# Minibinder mutants against an archaeal flavodoxin-like domain-containing protein

The target is a flavodoxin-like domain-containing protein from Archaea.

Target sequence: MTVGIVYYSRTGNTRAAAQILAEKLKKKQAAVDLIEIEAVKRPGFFTAGRAAMKQLELPVKNTDVDLGKYSSLIVGSPTWGGCCSPFVKTFFSSAKNIKGKKTALFITGGGIPDPQGKPREMMQQSLTNVGVNLSDSFLGLQMKKGSIVVGEQHIDGFVQSILEK

Starting binder sequence: PLSRAEQVALFRRNLPAFFGGEDYADLDPKERAKLDRAAEAFIDKVQRDPMKQALREFLDSFDDFSEENERRIMRLMSDNRDDLFAFLFA

The two are predicted to dock like this:
Amino acid sequence: MTVGIVYYSRTGNTRAAAQILAEKLKKKQAAVDLIEIEAVKRPGFFTAGRAAMKQLELPVKNTDVDLGKYSSLIVGSPTWGGCCSPFVKTFFSSAKNIKGKKTALFITGGGIPDPQGKPREMMQQSLTNVGVNLSDSFLGLQMKKGSIVVGEQHIDGFVQSILEK
Amino acid sequence: PLSRAEQVALFRRNLPAFFGGEDYADLDPKERAKLDRAAEAFIDKVQRDPMKQALREFLDSFDDFSEENERRIMRLMSDNRDDLFAFLFA
Repeated sequence: MTVGIVYYSRTGNTRAAAQILAEKLKKKQAAVDLIEIEAVKRPGFFTAGRAAMKQLELPVKNTDVDLGKYSSLIVGSPTWGGCCSPFVKTFFSSAKNIKGKKTALFITGGGIPDPQGKPREMMQQSLTNVGVNLSDSFLGLQMKKGSIVVGEQHIDGFVQSILEK
Repeated sequence: PLSRAEQVALFRRNLPAFFGGEDYADLDPKERAKLDRAAEAFIDKVQRDPMKQALREFLDSFDDFSEENERRIMRLMSDNRDDLFAFLFA
């Protein structure tokens, strides 16, 4: 099994979460690649908030990435106004060999009281039009300075769900 | 209960995290100044709007700058996302 973890990280929290997931998957004998989405330009607060809420695209450096070799994908995003970062949508708009690809979402958010619960539907909904096969598997984490504050108990179940069929 | 100025401070400190995963302190001065004005205007609108009584009462229940009250303000922002968006980015 070869898993691609595709993520955007502005402050490093989503990157730290992706690294934790990659380590746990590798201990379960999965081959794992980390693919960080690289913004062309860091947006200011008002631009980022507006783009996320209106589901606009913002440009990324890594375009036309071929994801065909992965048996499944994990997508990671910070929570911007209850939505995935618009950089995630842009990355997938040019990515290759993603149609029907089994994909699970994890999110990170500062201060979200129940990251596994309330934001799930809206965050998953922000990915409905990118062409992947979004699974029911979901992981919500509250992160602070690279460390997990809420949601650590859900990680092993999420990893197991990725490894199943 | 927090004063109006303290409610504004709590609210503006958490808006960047809610909309962009940023700390308020890391914003450039122009963005911070615009955010300060927007936070004041939003709090004042809530206090004046007769249809927002529950929201006023929720804001008035805050009593300190604790992590618990930061989580409570984040919940308020999440529950009122569409109104907040219309106010900030219209």

All structures and binding outcomes here come from computation, not from measurement.

## 1. E31L, R71H, L88R

In the binder, Glu31 lies against target Gly44 and Phe45 and hydrogen-bonds to the Phe45 backbone. Arg71 has no lasting target contact, and Leu88 grazes target Phe46. The mutant is predicted to bind far worse than the parent sequence, and no reliable pose emerges. Leucine cannot make the side-chain hydrogen bond, and Arg88 may put a charge beside an aromatic patch, but any of the mutations could be responsible.

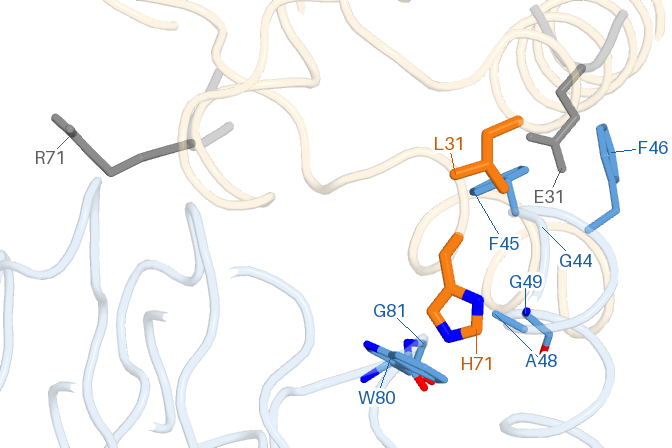
E31L and R71H overlaid on the parent pose near target Gly44, Phe45 and Phe46, with old side chains gray, new ones orange and target residues blue. Throughout, dashed lines are the polar contacts of just the one model drawn; the text counts only contacts that most of the models share.

## 2. D79N, F85L, A90S

Phe85, in binder helix 4, rests on target Met53 and Lys54, while Asp79 and Ala90 make no persistent contact. Computed binding goes down, and the binder's placement becomes uncertain. A smaller side chain at 85 plausibly covers less of the target helix, though its effect cannot be separated from the others here.

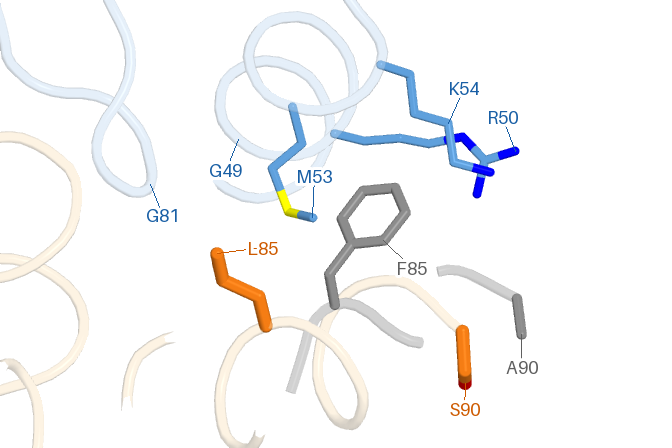
F85L and A90S, with target Arg50, Met53 and Lys54.

## 3. R71E

Arg71, in helix 4, has no consistent partner on the target. Reversing its charge gives a much poorer predicted binder with no dependable pose. The contacts do not explain the loss.

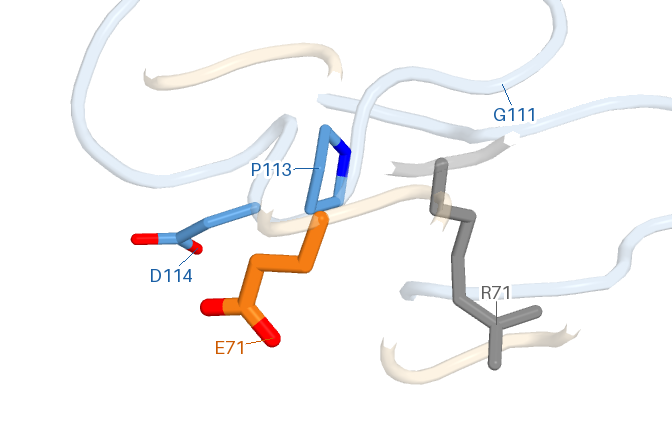
R71E overlaid on the parent pose, near target Gly111, Pro113 and Asp114.

## 4. A17P, F19H, E31A

Ala17 in helix 1 makes no steady contact, but nearby Phe19 sits against target Phe45, Met53 and Gly81. Glu31 holds the target's Phe45 backbone. Together the mutations are predicted to destabilize the complex severely, leaving its geometry unresolved. Proline may distort the helix, histidine is more polar than this site probably favors, and alanine gives up the hydrogen bond.

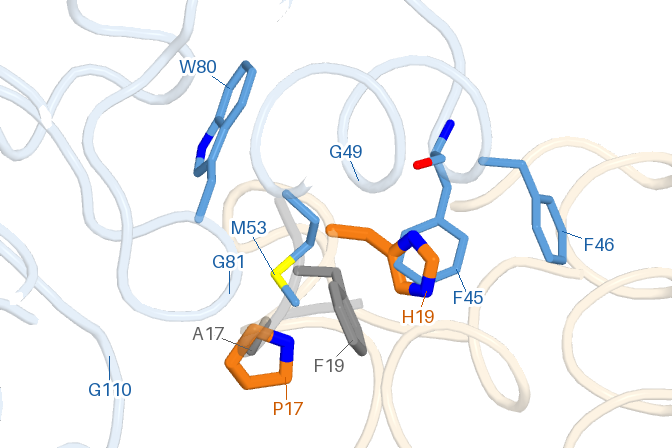
F19H and A17P overlaid on the parent pose, with target Phe45, Met53 and Gly81.

## 5. G20I, D23A, R71E

Gly20, in the loop after helix 1, makes a backbone hydrogen bond to target Trp80. Neither Asp23 nor Arg71 engages the target steadily. This mutant is predicted to bind better and becomes the parent sequence.

Ile20 keeps the hydrogen bond and adds packing against target Phe45, Ala48 and Trp80. Glu71 now touches target Pro113, Ala23 remains out of contact, and binder Glu22 loses its packing on target Arg10. Filling a hydrophobic space that glycine left empty is a plausible source of the gain, although G20I is not tested alone. R71E fared badly by itself, so its effect appears to depend on context or to be outweighed here.

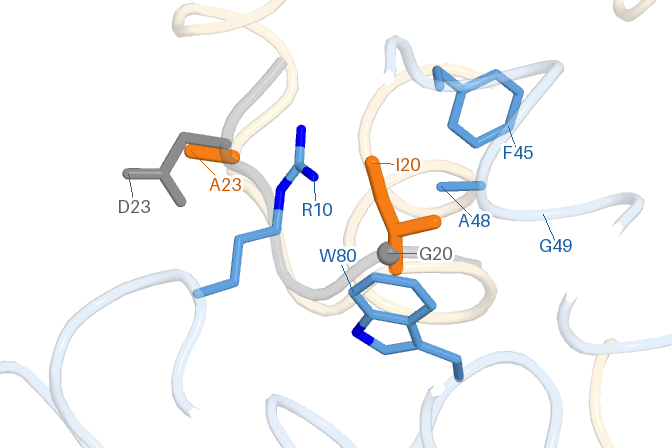
G20I and D23A, with target Phe45, Ala48 and Trp80.

## 6. P16L

Pro16, in helix 1, leans on target Phe45. With leucine in its place, computed binding falls sharply and no trustworthy pose is found. Both residues are nonpolar, so shape probably matters: proline's compact ring may suit the space or set the backbone leading into binder residues 18 to 20.

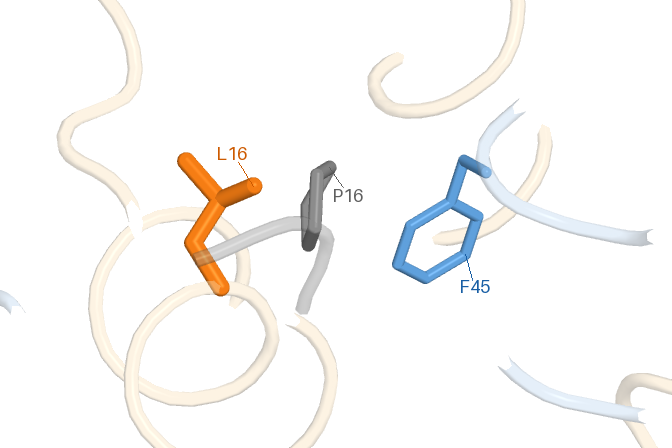
P16L beside target Phe45.

## 7. E31D

Glu31, in helix 2, contacts target Gly44 and Phe45 and bonds to the Phe45 backbone. Predicted binding is about the same with aspartate, and the parent sequence is retained. Asp31 preserves the hydrogen bond and packs against target Phe45 and Phe46. Either carboxylate can apparently reach the backbone.

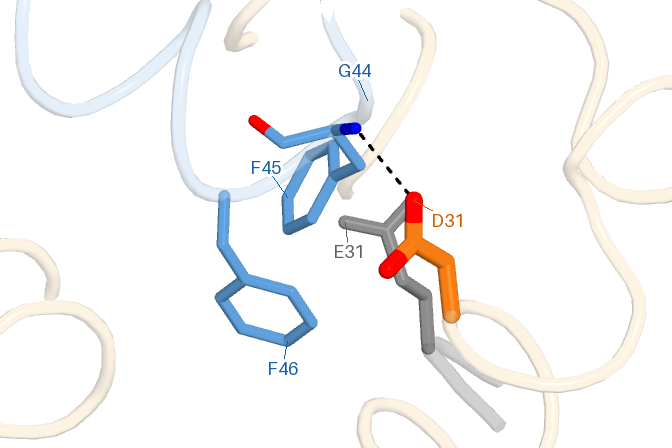
E31D with target Gly44, Phe45 and Phe46.

## 8. E31D, S78N, L88V

Alongside the same change to Glu31, this mutant alters two helix 4 residues: Ser78, which brushes target Lys118, and Leu88, which brushes target Phe46. The combination is predicted to stabilize the complex, and all three mutations are carried forward.

Asp31 behaves as before, Asn78 lightly touches target Gly82, and Val88 settles against target Phe45 and Phe46. Binder Phe85 gains contact with target Arg50, while binder Arg81 loses target Met122. Since E31D alone is neutral, the gain probably involves the other mutations, perhaps through a closer fit of valine to the aromatic pair.

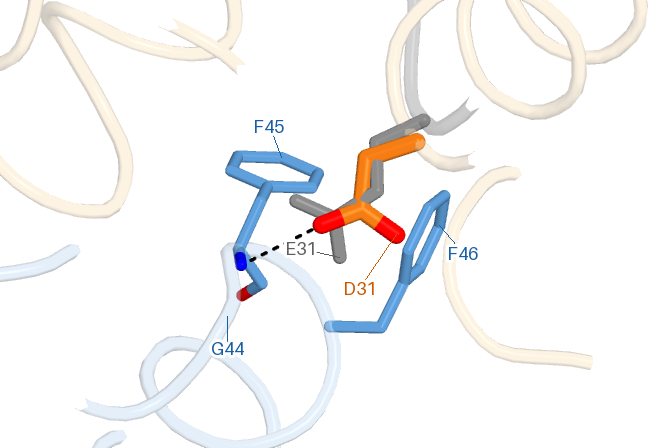
E31D in this mutant, with target Gly44, Phe45 and Phe46.

## 9. L27D, D31F, E70R

Loop residue Leu27 and Asp31 both meet target Phe45, the aspartate bonding to its backbone. Glu70 only skims target Lys144. The result is a far poorer predicted binder whose pose cannot be assigned. Likely costs include a charge beside the Phe45 ring, a lost hydrogen bond and repulsion between Arg70 and the lysine, in unknown proportions.

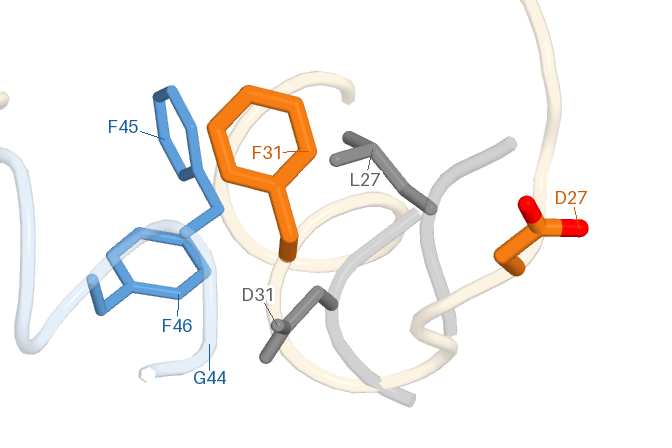
D31F and L27D overlaid on the parent pose, with target Gly44, Phe45 and Phe46.

## 10. I20Y, E22D, D31Y

Ile20 nestles among target Arg10, Phe45, Ala48 and Trp80. Glu22 forms salt bridges with target Arg10 and Arg42, and Asp31 bonds to the target's Phe45 backbone. Computed binding drops steeply, and the modelled pose is unreliable. The tyrosines may be too bulky for these sites, and the shorter Asp22 may struggle to reach the arginines.

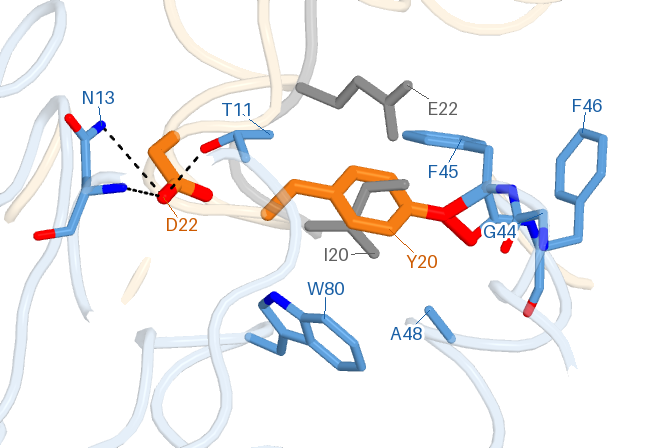
I20Y and E22D, with target Thr11, Phe45, Ala48 and Trp80.

## 11. F58V

Phe58, in helix 3, makes no sustained contact with the target. The mutant is a better predicted binder and takes over as the parent sequence. Val58 has no steady contact either, so the interface offers no explanation. A change in how the binder's own helices pack is one possibility.

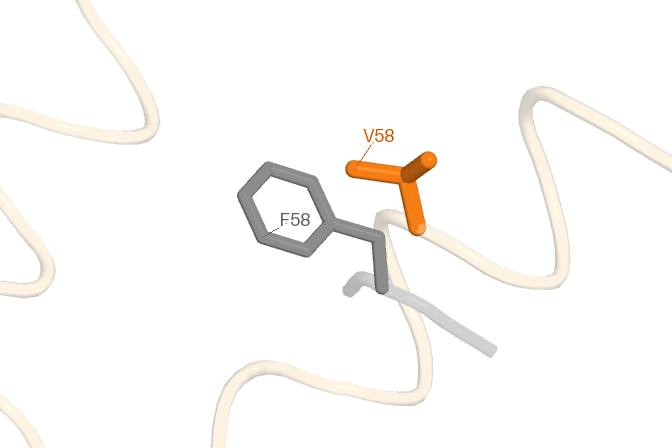
F58V, with no target residue near enough to show.

## 12. L55F, D79N, F87W

In the current parent sequence, Asp79 forms a salt bridge with target Lys118. Leu55 and Phe87 have no regular target contacts. The mutant is predicted to bind much worse.

None of the new side chains engages the target, and the salt bridge is gone. Contacts gained elsewhere do not compensate: binder Phe19 bonds to target Gly81 through the backbone, Ile20 meets target Arg10, and Val88 meets target Phe45. The lost charge pair may contribute, as may crowding within the binder by the larger rings.

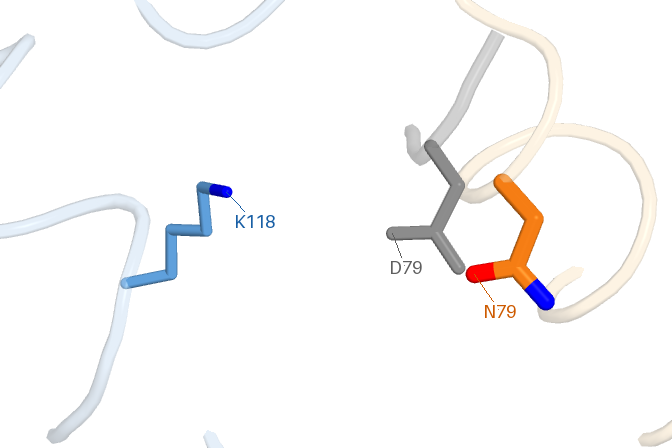
D79N beside target Lys118.

## 13. F85L

Phe85 spans target Arg50, Met53 and Lys54. This single mutation is predicted to destabilize the complex greatly. Leu85 reaches only Met53, and binder Met74 loses target Gly111, although binder Phe19 gains a backbone bond to target Gly81. The broad ring seems needed to cover the methionine and the nonpolar stems of the basic residues, which could also account for the decline in mutant 2.

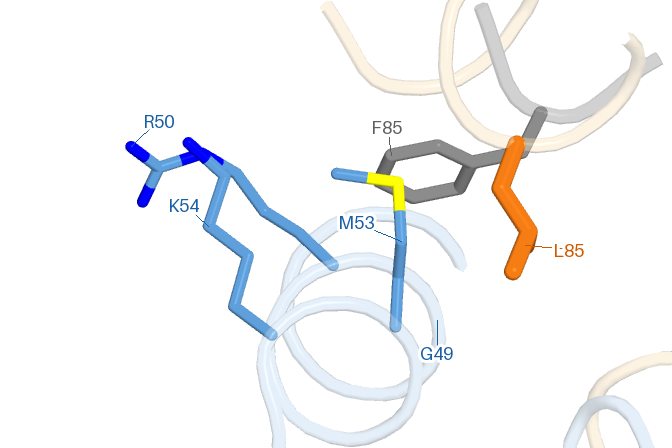
F85L with target Arg50, Met53 and Lys54.

## 14. E22A, S66E, D79N

Glu22 pairs with target Arg10 and Arg42, and Asp79 with target Lys118. Ser66, in a loop, has no stable partner on the target. Predicted binding goes down. Ala22 barely reaches Arg10, and neither Glu66 nor Asn79 holds a contact, so the lost salt bridges are the likely cause. Every mutant carrying D79N fares worse, but none isolates it.

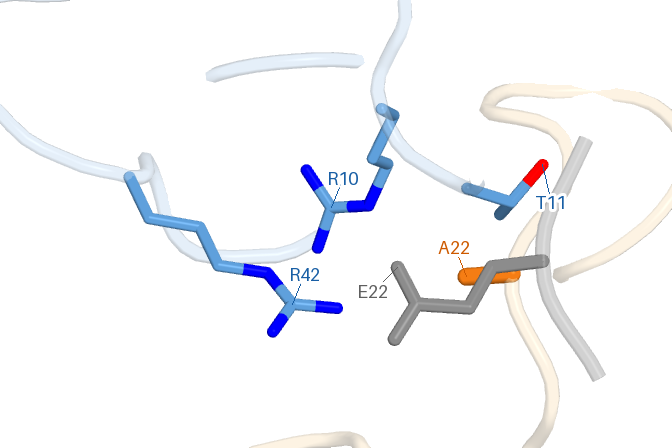
E22A with target Arg10, Thr11 and Arg42.

## 15. I20V, K34A, R81K

Ile20 packs against target Phe45, Ala48 and Trp80, and Lys34 against target Phe46. Arg81 lies along target Met53 and Met122 and hydrogen-bonds to the target's Gly81 backbone. The mutant is predicted to bind far worse.

Val20 and Ala34 keep the same partners, while Lys81 keeps the hydrogen bond but loses Met122. Binder Phe89 comes away from target Gly49 and Arg50, Asp31 shifts from target Phe46 toward Gly44, and Phe19 gains a backbone bond to target Gly81. Each replacement is smaller than the original, so the interface may be less well filled even where contacts survive.

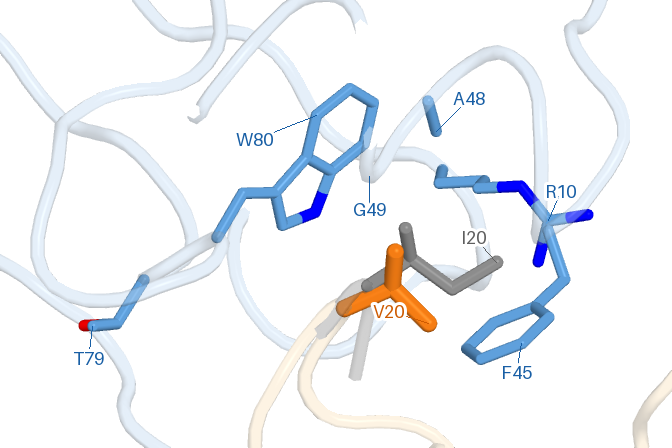
I20V with target Phe45, Ala48 and Trp80.

## The final design

The best design is mutant 11, which carries G20I, D23A, E31D, F58V, R71E, S78N and L88V. It is predicted to bind far better than the starting binder, with a confidently modelled interface.

Final binder sequence: PLSRAEQVALFRRNLPAFFIGEAYADLDPKDRAKLDRAAEAFIDKVQRDPMKQALREVLDSFDDFSEENEERIMRLMNDNRDDLFAFVFA

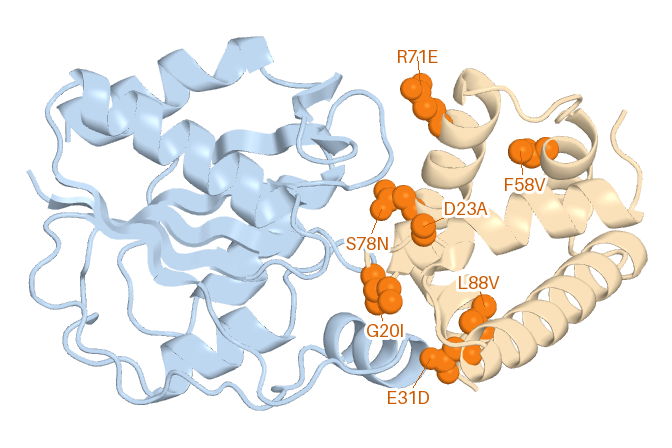
The final complex, with the target pale blue, the binder pale orange and side chains that differ from the start as orange spheres.

## What the target wants

The predictions favor close nonpolar packing around target Phe45 and Phe46, supplied by binder Pro16, Phe19, Ile20, Leu27, Leu35, Phe89 and the stem of Lys34. Ile20 also reaches target Ala48 and Trp80, and Phe85 covers target Arg50, Met53 and Lys54. Single mutations support proline at 16 and phenylalanine at 85 most directly, since leucine is a poor substitute at both.

The favored polar contacts are a carboxylate at binder position 31 for the target's Phe45 backbone, Glu22 for target Arg10 and Arg42, and Asp79 for target Lys118. Binder Phe18 and Arg81 hydrogen-bond to the target's Gly81 backbone, as Ile20 does to Trp80.

On the evidence of combined mutations, the predictions argue against bulky rings at 20 and 31, polar replacements at 19 and 27, removing the paired acids, and shrinking several interface side chains at once. Positions without steady target contact also deserve care, as changes at 58 and 71 both shift computed binding.